Engineer: The target is a bacterial DUF1285 domain-containing protein: MAEPSSPDRWGKIFLDKEGRWFHEGVEITHLRTLELFSRSVCRDADGGYWLQIGRERARIEVEDTPYMVREVSFHEAEVELKLNDGSSEILDPGTLWIGGGNVLYCNVKSEKLPARFLRPAYYQLVSQVEQDEDGYFLELGRKKFYLRDPSQDHALQPSLP

The starting design is a 79-residue minibinder: MKSYFEALFKYLHLYELAKSGDPDYEDEIIEFAKDMKDFADEMGSPELREEVLNRLEYLGEIIKSEEFDEIIEELKEKQ

Modelled complex:
């Protein structure tokens, strides 16, 4: 009997940085399974990721983030995100940040889980990004939300287009 | 069949074989459907039963078998 923490119980389950799922190295393309997996990800106290479906769970390997932003829509003072699990939610702009390779991130699912902006969503968001003397920001309503950059010393900000 | 994940990964494999159209796999797919129904009947939650039904309906659109359709109808009767 395999232990719950054994990665080999059901084979290797892998989520890449583009939101593609693999089982034993073979890409899963069945749409309803992809949506089920994507909405079933949870993180344990040690930072490991799992799929929780009903009473069962399976450990997974995640390359970057468990969620992806596929589309962005602007509504007055809010930004709507369409996620890889088929759901939509409102961006918490205070969680926006830029990582290595000019990749944009935020937190989703009540700020509990990180999400990576895929390229189309990235361009949608940055089309509304402005710059002032304090940096790059997104203005929503009357408030500016600066894009956080952990490096802050400009070594890793090659440019926002 | 004792695990949702075991059943799911077997389903994904058989789904691709069904799409290939090779009639040699039809009996295997029908037997899988019977196993999935038994799994749902004995150990499933309402959520598991609905998911099993949805997945078998996808296979049923490909296989076009009266025996397979009967399995689907039996699952619906227990909802």
């Amino acid at each position: 009997m395999a232990e719950p923490s054994s990665p080999d119980r059901w084979g290797k389950i892998f989520l890449d940085k583009e939101g593609r799922w693999f089982h034993e190295g073979v890409e899963i393309t069945h749409l309803r399974t992809l949506e089920l997996f994507s909405r079933s990800v949870c993180r344990d106290a040690d930072g490991g990721y799992w799929l929780q479906i009903g009473r069962e769970r399976a450990r997974i390997e995640v390359e970057d983030t468990p969620y992806m932003v596929r589309e962005v829509s602007f509504h007055e003072a809010e930004v709507e995100l369409k996620l890889n699990d088929g759901s939509s939610e409102i961006l918490d702009p205070g969680t926006l940040w830029i990582g290595g390779g000019n990749v944009l991130y935020c937190n989703v699912k009540s700020e509990k889980l990180p999400a990576r902006f895929l390229r189309p969503a990235y361009y949608q968001l940055v089309s509304q990004v402005e710059q002032d003397e304090d940096g790059y920001f997104l203005e929503l309503g009357r408030k500016k939300f600066y894009l956080r950059d952990p490096s802050q010393d400009h070594a890793l900000q090659p440019s926002l287009p | 069949m004792k695990s949702y994940f075991e059943a799911l990964f077997k389903y994904l494999h058989l789904y691709e074989l069904a799409k290939s159209g090779d009639p040699d796999y039809e009996d295997e797919i029908i037997e899988f459907a019977k196993d999935m129904k038994d799994f749902a009947d004995e150990m499933g939650s309402p959520e598991l039963r609905e998911e099993v039904l949805n997945r078998l309906e996808y296979l049923g659109e490909i296989i076009k078998s009266e025996e397979f359709d009967e399995i689907i109808e039996e699952l619906k009767e227990k909802q």

Where do they meet?

Analyst: On a target surface that includes W10, T33, L36 and F37 in helices, I13, H23, I53 and E56 in strands, and I28 and H30 in a loop. The binder lays its first helix across this site, while its third helix reaches H30 and T33. All structures and binding changes here come from a computational model judging predicted interfaces, with nothing measured.

Engineer: What does E6->Y + Y15->R do?

Analyst: The variant ranks about level with the start, which remains the running best. Both first-helix positions keep their target partners, W10 for position 6 and H30 for position 15. Binder Y11 and Y58 lose touch with H30, without an evident net cost.

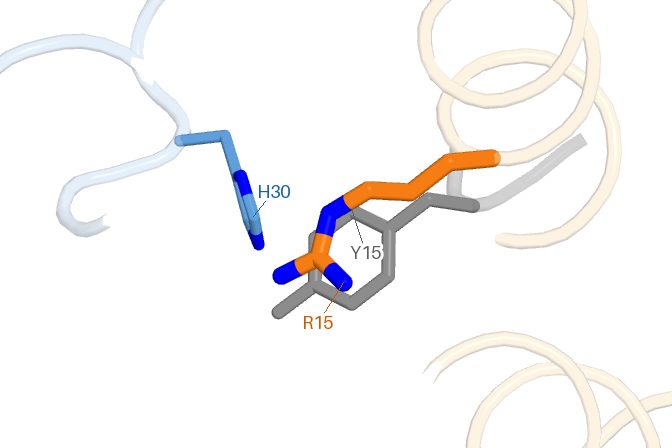
Y15->R beside target H30, with the old side chain gray, the new one orange and target residues blue. Each close-up shows one of several predicted models, with close polar atoms joined by dashes; the text counts only contacts that most of the models share.

Engineer: How about S3->L + Y4->K + E6->T?

Analyst: It ranks lower, and its placement is uncertain. Originally, binder S3 and Y4 hydrogen-bond to target E56, and E6 rests on W10. Leucine lacks serine's hydroxyl, and lysine may be a poor replacement for the Y4 ring against target L36 and I53, but the effects are inseparable.

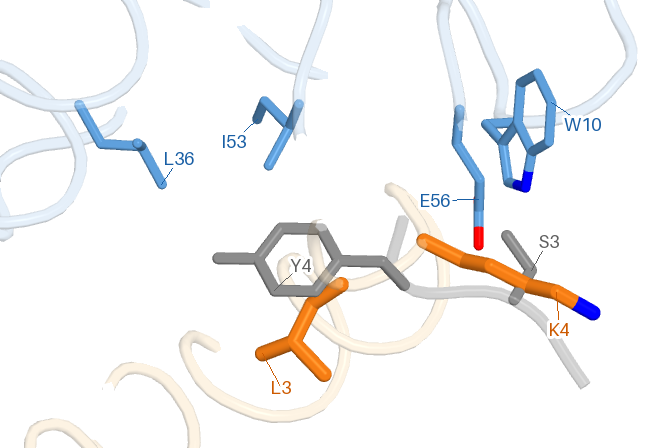
Y4->K and S3->L laid onto the earlier pose, near target W10, L36, I53 and E56.

Engineer: And F9->Q alone?

Analyst: The calculation disfavors it. Binder F9, in the first helix, nestles among target W10, I13, H23 and F37. A polar amide probably suits that largely nonpolar patch poorly, and the variant has no reliable docked position.

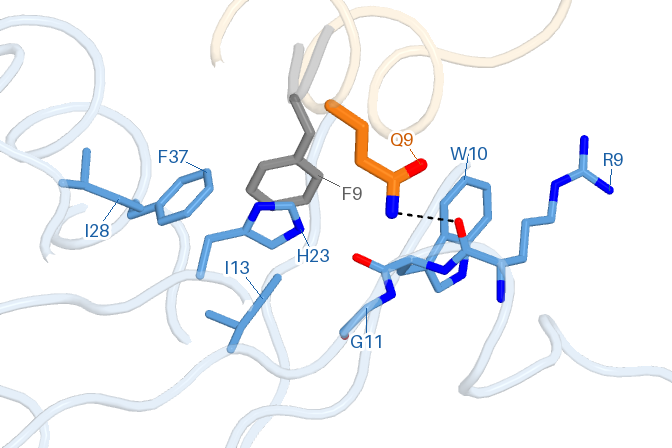
F9->Q with target W10, I13, H23 and F37.

Engineer: What about F9->N?

Analyst: This is also expected to be a weaker binder, with no clear placement. Asparagine is polar and shorter than glutamine, so it presumably cannot fill the space the phenyl ring occupies.

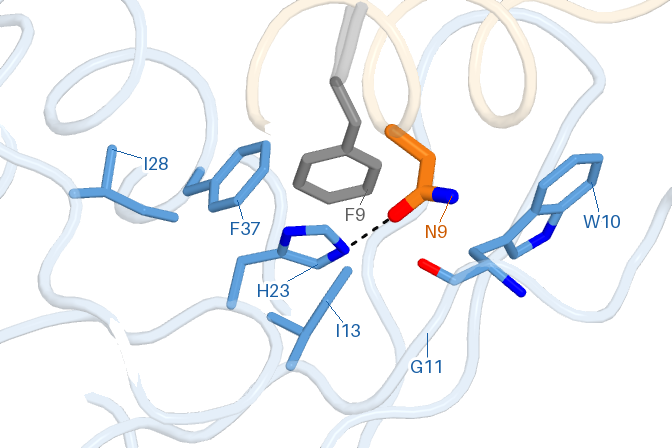
F9->N amid target W10, I13, H23 and F37.

Engineer: How does Y4->W + L8->N + F9->M fare?

Analyst: It ranks below the running best, and the model cannot settle how it docks. Methionine keeps position 9 nonpolar but removes the ring, tryptophan enlarges position 4, and asparagine replaces a leucine lying against target T33 and F37. Any of these could be responsible.

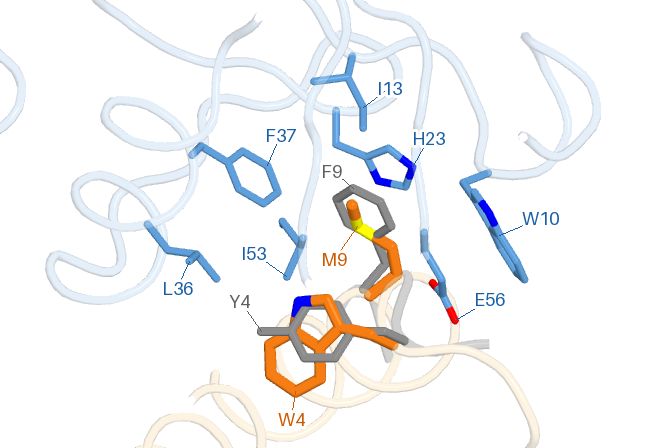
F9->M and Y4->W near target W10, H23, L36, F37 and I53.

Engineer: What happens with L8->R + L12->M?

Analyst: The pair is disfavored, leaving no dependable interface to inspect. These first-helix leucines together cover target I28, H30, T33 and F37. A charged arginine beside F37 is a plausible problem, though the methionine may contribute.

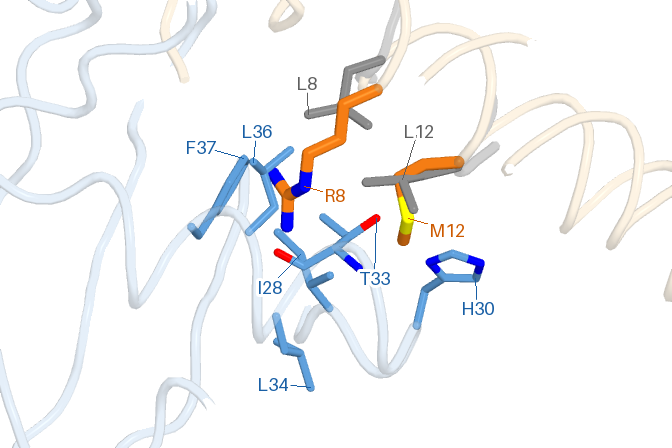
L12->M and L8->R laid onto the earlier pose, by target I28, H30, T33 and F37.

Engineer: Take E16->H + E51->D + R55->Q.

Analyst: The ranking is essentially unchanged, so the start stays. In the binder's third helix, D51 forms a salt bridge with target R32, where E51 only grazes L36, while Q55 gives up arginine's hydrogen bond to target T33. Gain and loss may cancel. Binder position 16 stays peripheral, brushing target V26 instead of T29.

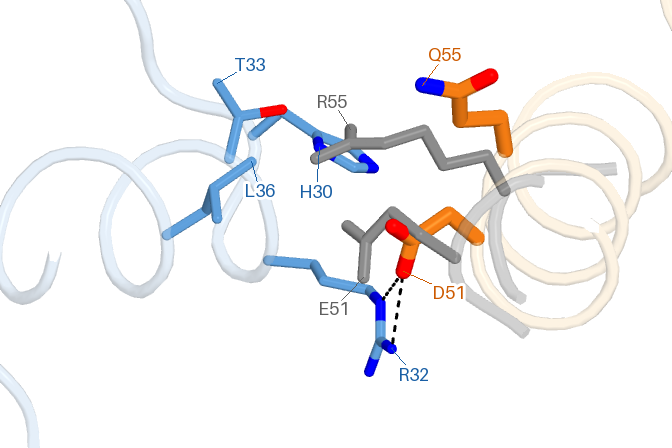
R55->Q and E51->D near target H30, R32, T33 and L36.

Engineer: What does F9->H give?

Analyst: A lower rank and an unresolved binding mode. Histidine is aromatic, but smaller and more polar than phenylalanine, which suggests that a ring alone is insufficient against target W10, I13 and F37.

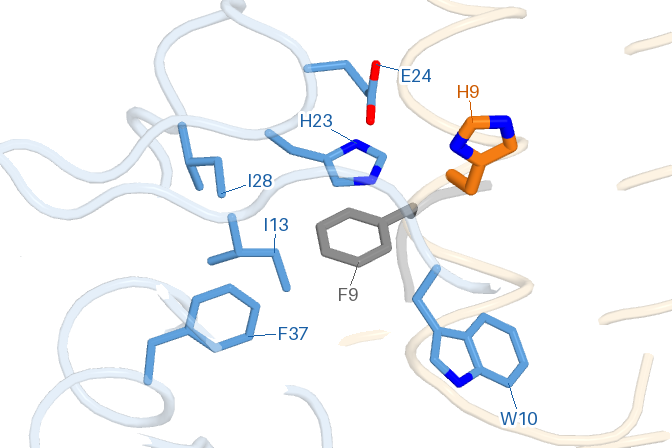
F9->H facing target W10, I13, H23 and F37.

Engineer: And S3->T + F9->Y + R55->S?

Analyst: Weaker binding is expected, and the docking is doubtful. Tyrosine adds a hydroxyl that may be hard to accommodate at binder position 9. However, threonine also alters the position bonding to target E56, and serine removes the long arginine reaching target T33, so tyrosine is not tested cleanly.

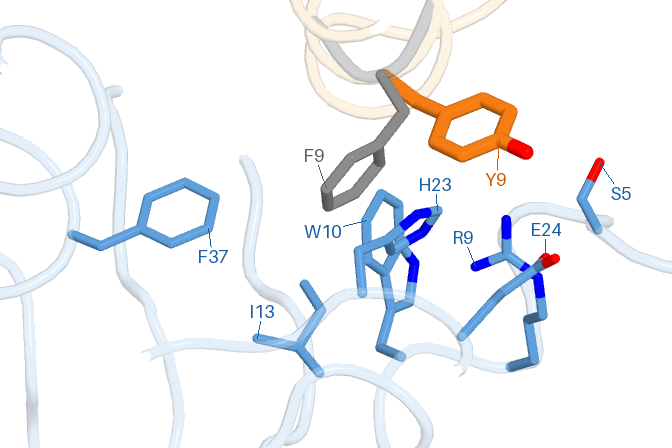
F9->Y among target W10, I13, H23 and F37.

Engineer: How does E6->K + F9->Q + E51->F compare?

Analyst: It too ranks lower, without a trustworthy pose. F9->Q is already disfavored alone. Reversing the charge beside target W10 and adding a ring near target L36 fail to rescue it, which says little about their individual merits.

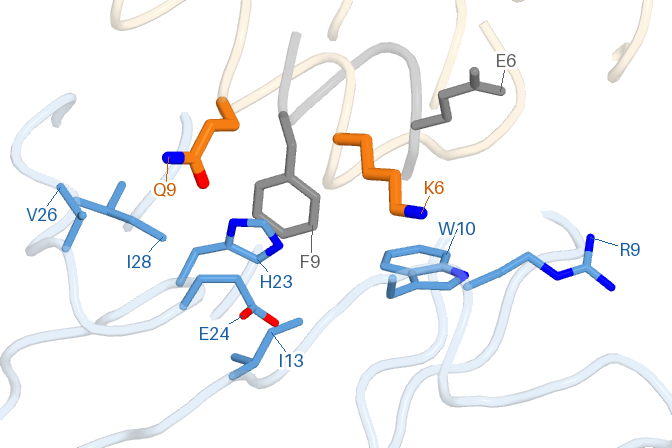
F9->Q and E6->K near target R9, W10, I13 and H23.

Engineer: What about F5->G + R55->M + Y58->D?

Analyst: The calculation favors this variant, and it becomes the running best. Binder F5 lies against target W10, L51, I53 and E56 through A58; glycine trades all that for a backbone hydrogen bond to E56. Binder S3 loses its bond to E56, and M55 has no consistent partner. In the third helix, D58 replaces tyrosine's packing on target H30 with a hydrogen bond and adds a salt bridge to R32. Closer backbone approach and charge pairing could both help, but neither is isolated.

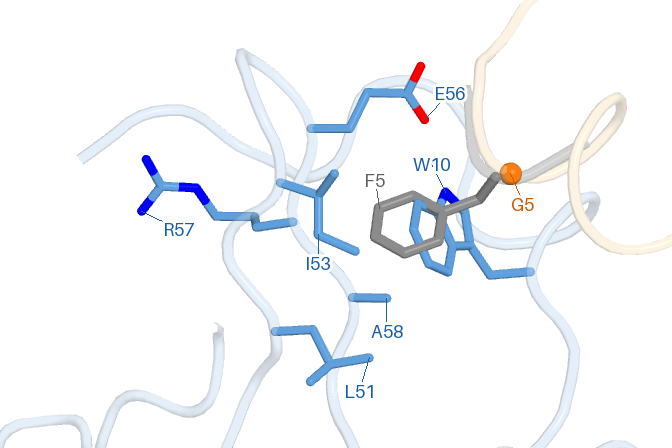
F5->G with target W10, L51, I53, E56, R57 and A58.

Engineer: From there, G5->V + Y15->F + E51->A?

Analyst: That ranks far lower, and the model loses confidence in the placement. Branched valine might obstruct the binder's backbone bond to target E56. The variant also removes a hydroxyl from the ring against target H30 and an acid near R39, so the cause stays open.

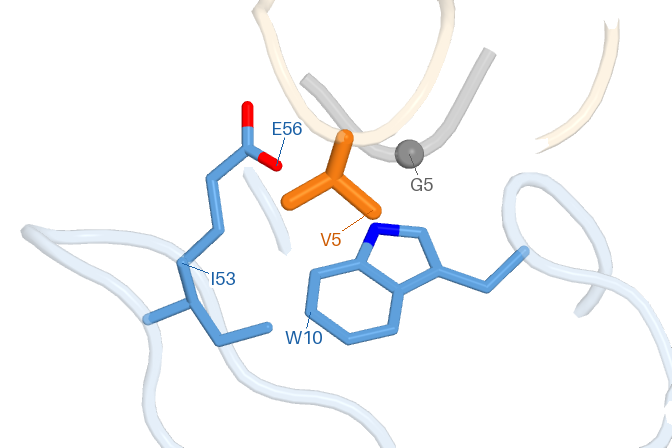
G5->V beside target W10, I53 and E56.

Engineer: What comes of F9->T + K19->Y?

Analyst: It is expected to be a much weaker binder, with no well-defined complex. Binder K19 only skims target T29, so the likelier cause is small, polar threonine vacating the patch around target W10 and F37, consistent with the other substitutions at position 9.

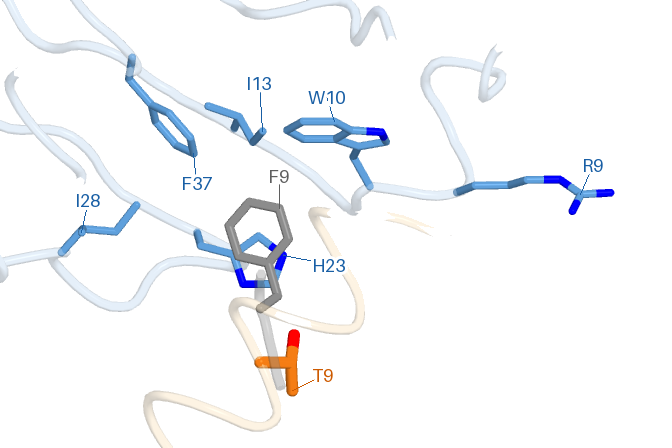
F9->T with target W10, I13, H23 and F37.

Engineer: And N54->G by itself?

Analyst: It ranks higher and is carried forward as the running best. In the binder's third helix, asparagine leans on target R32, whereas glycine makes a backbone hydrogen bond to it. Removing the side chain probably lets the arginine reach the main chain.

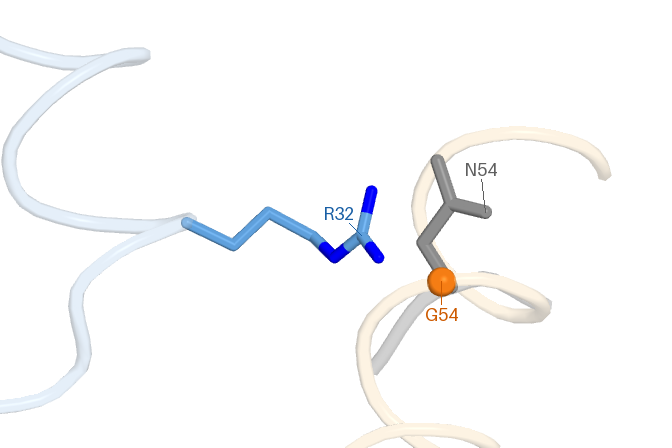
N54->G next to target R32.

Engineer: What is the effect of Y11->F + E51->D?

Analyst: It is neither favored nor disfavored, and the running best stands. Binder F11 still sits against target H30, minus the hydrogen bond. By now binder E51 touches target L36 and forms a salt bridge with R39; the shorter aspartate keeps neither. Binder F9 also slips off target I13. The contacts do not explain why these losses cost so little.

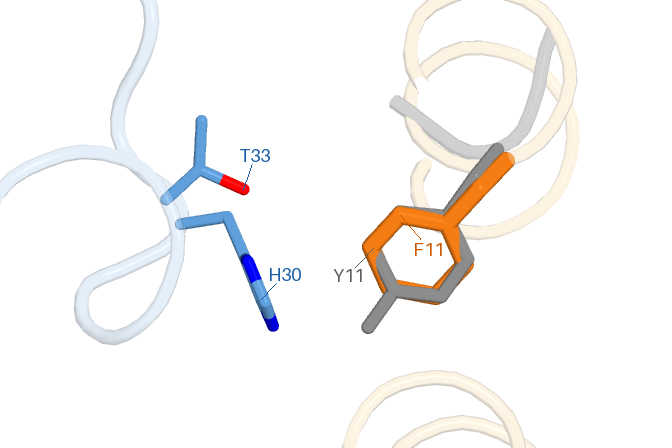
Y11->F near target H30 and T33.

Engineer: How about L12->Y + E16->Y?

Analyst: The calculation strongly disfavors it and finds no convincing arrangement. Binder L12 fits among target I28, H30 and T33, while E16 now hydrogen-bonds to T29. Two bulky rings on successive helix turns may crowd that target loop.

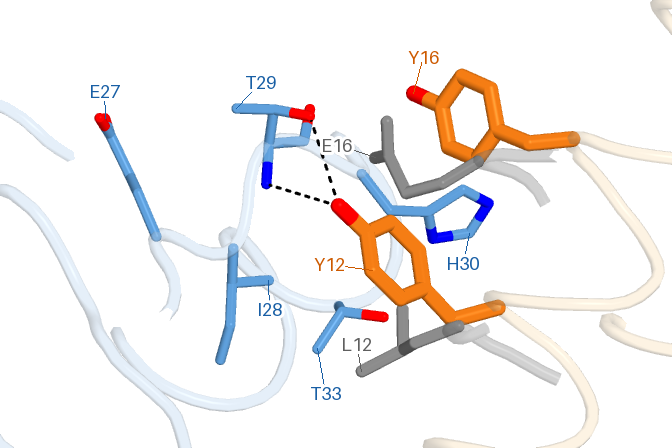
L12->Y and E16->Y by target I28, T29, H30 and T33.

Engineer: And E16->Q + G54->F?

Analyst: This ranks far below the running best. Binder F54 presses on target R32 in place of the backbone bond, and Q16 only grazes T29. Binder Y4, L8 and L12 also lose target L36, T33 and I28, respectively. The result fits a preference for glycine at binder position 54, although the lost T29 bond may matter too.

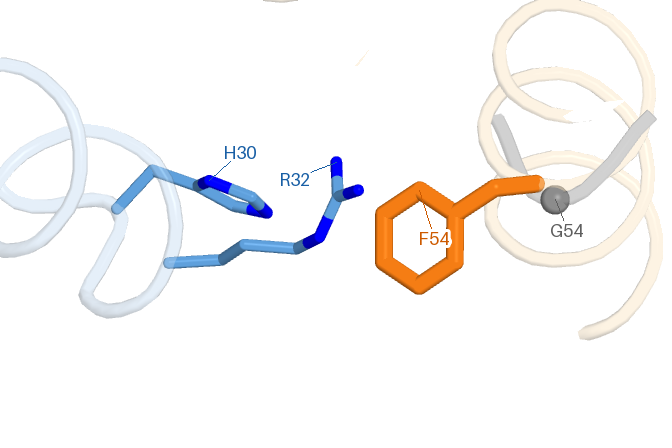
G54->F near target H30 and R32, with the old binder laid onto the new pose.

Engineer: What does F32->T + M43->W do?

Analyst: It is expected to be a stronger binder and becomes the running best. Neither original second-helix residue holds a lasting target contact, nor does T32. Binder W43, however, lies across target G54, R55 and E56, with a backbone hydrogen bond to R55. Elsewhere, binder S3 gains target R9, L8 gains W10, and M55 gains T33, while Y4, L8 and L12 lose L36, T33 and I28. The broad indole plausibly extends the interface, but an indirect effect of F32->T cannot be excluded.

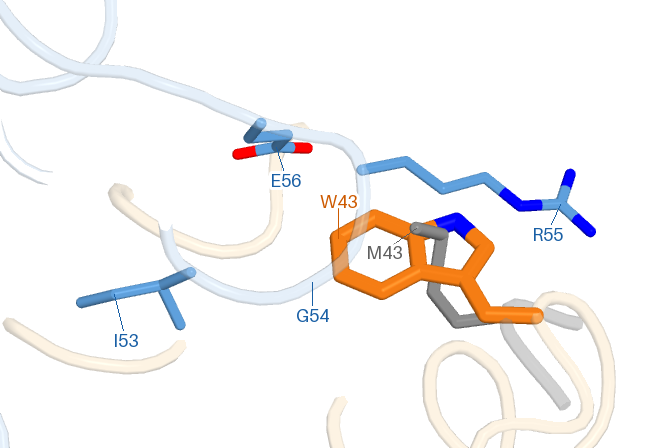
M43->W by target I53, G54, R55 and E56, with the old binder laid onto the new pose.

Engineer: And L48->I?

Analyst: It ranks lower and is not kept. In the third helix, isoleucine contacts target I53 and G54, where leucine scarcely reaches I53, and binder L12 regains target I28. Yet binder L8 loses target W10, and W43 loses its backbone bond. Branching nearer the backbone may shift the fit enough to outweigh the added packing.

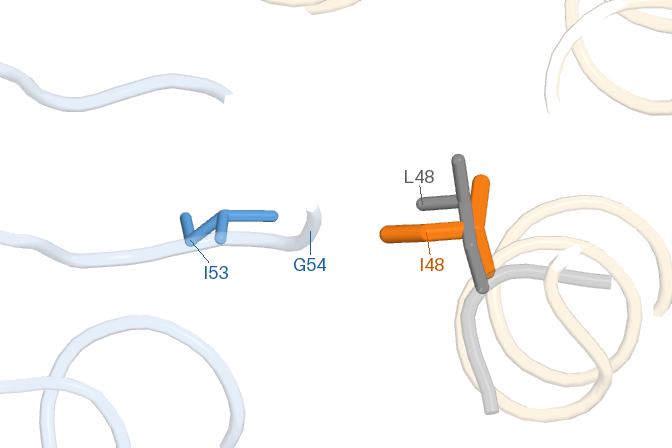
L48->I beside target I53 and G54.

Engineer: Which design is best overall?

Analyst: The one carrying F5->G + F32->T + M43->W + N54->G + R55->M + Y58->D, which ranks far higher than the start and has a confidently predicted interface: MKSYGEALFKYLHLYELAKSGDPDYEDEIIETAKDMKDFADEWGSPELREEVLGMLEDLGEIIKSEEFDEIIEELKEKQ

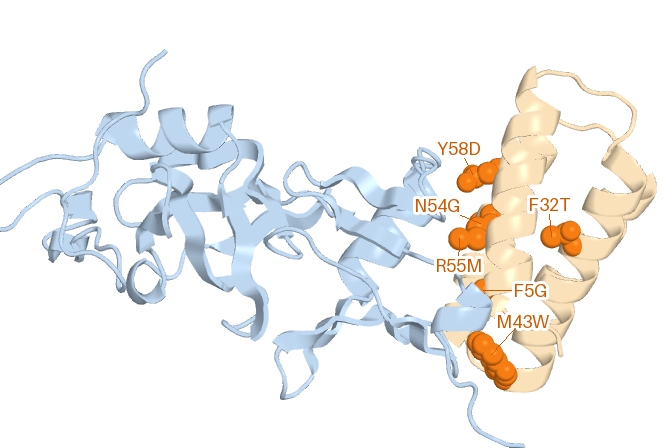
The final complex, with the target pale blue, the binder pale orange and side chains differing from the start as orange spheres.

Engineer: So what does this target want from a binder?

Analyst: The predictions favor a nonpolar first-helix face: binder F9 against target W10, I13, H23 and F37, flanked by Y4, L8 and L12, with Y11 and Y15 at target H30. They favor glycine at binder position 54, whose backbone bonds to target R32. Supported only in combinations are glycine at 5 by target E56, tryptophan at 43 over target G54 through E56, and aspartate at 58 by target H30 and R32. Binder positions 6, 11, 15, 51 and 55 tolerate some variation.

They argue against polar replacements for F9 and isoleucine at 48. Less certainly, they disfavor polar or charged residues at 8, a large ring at 12, and added bulk at either glycine.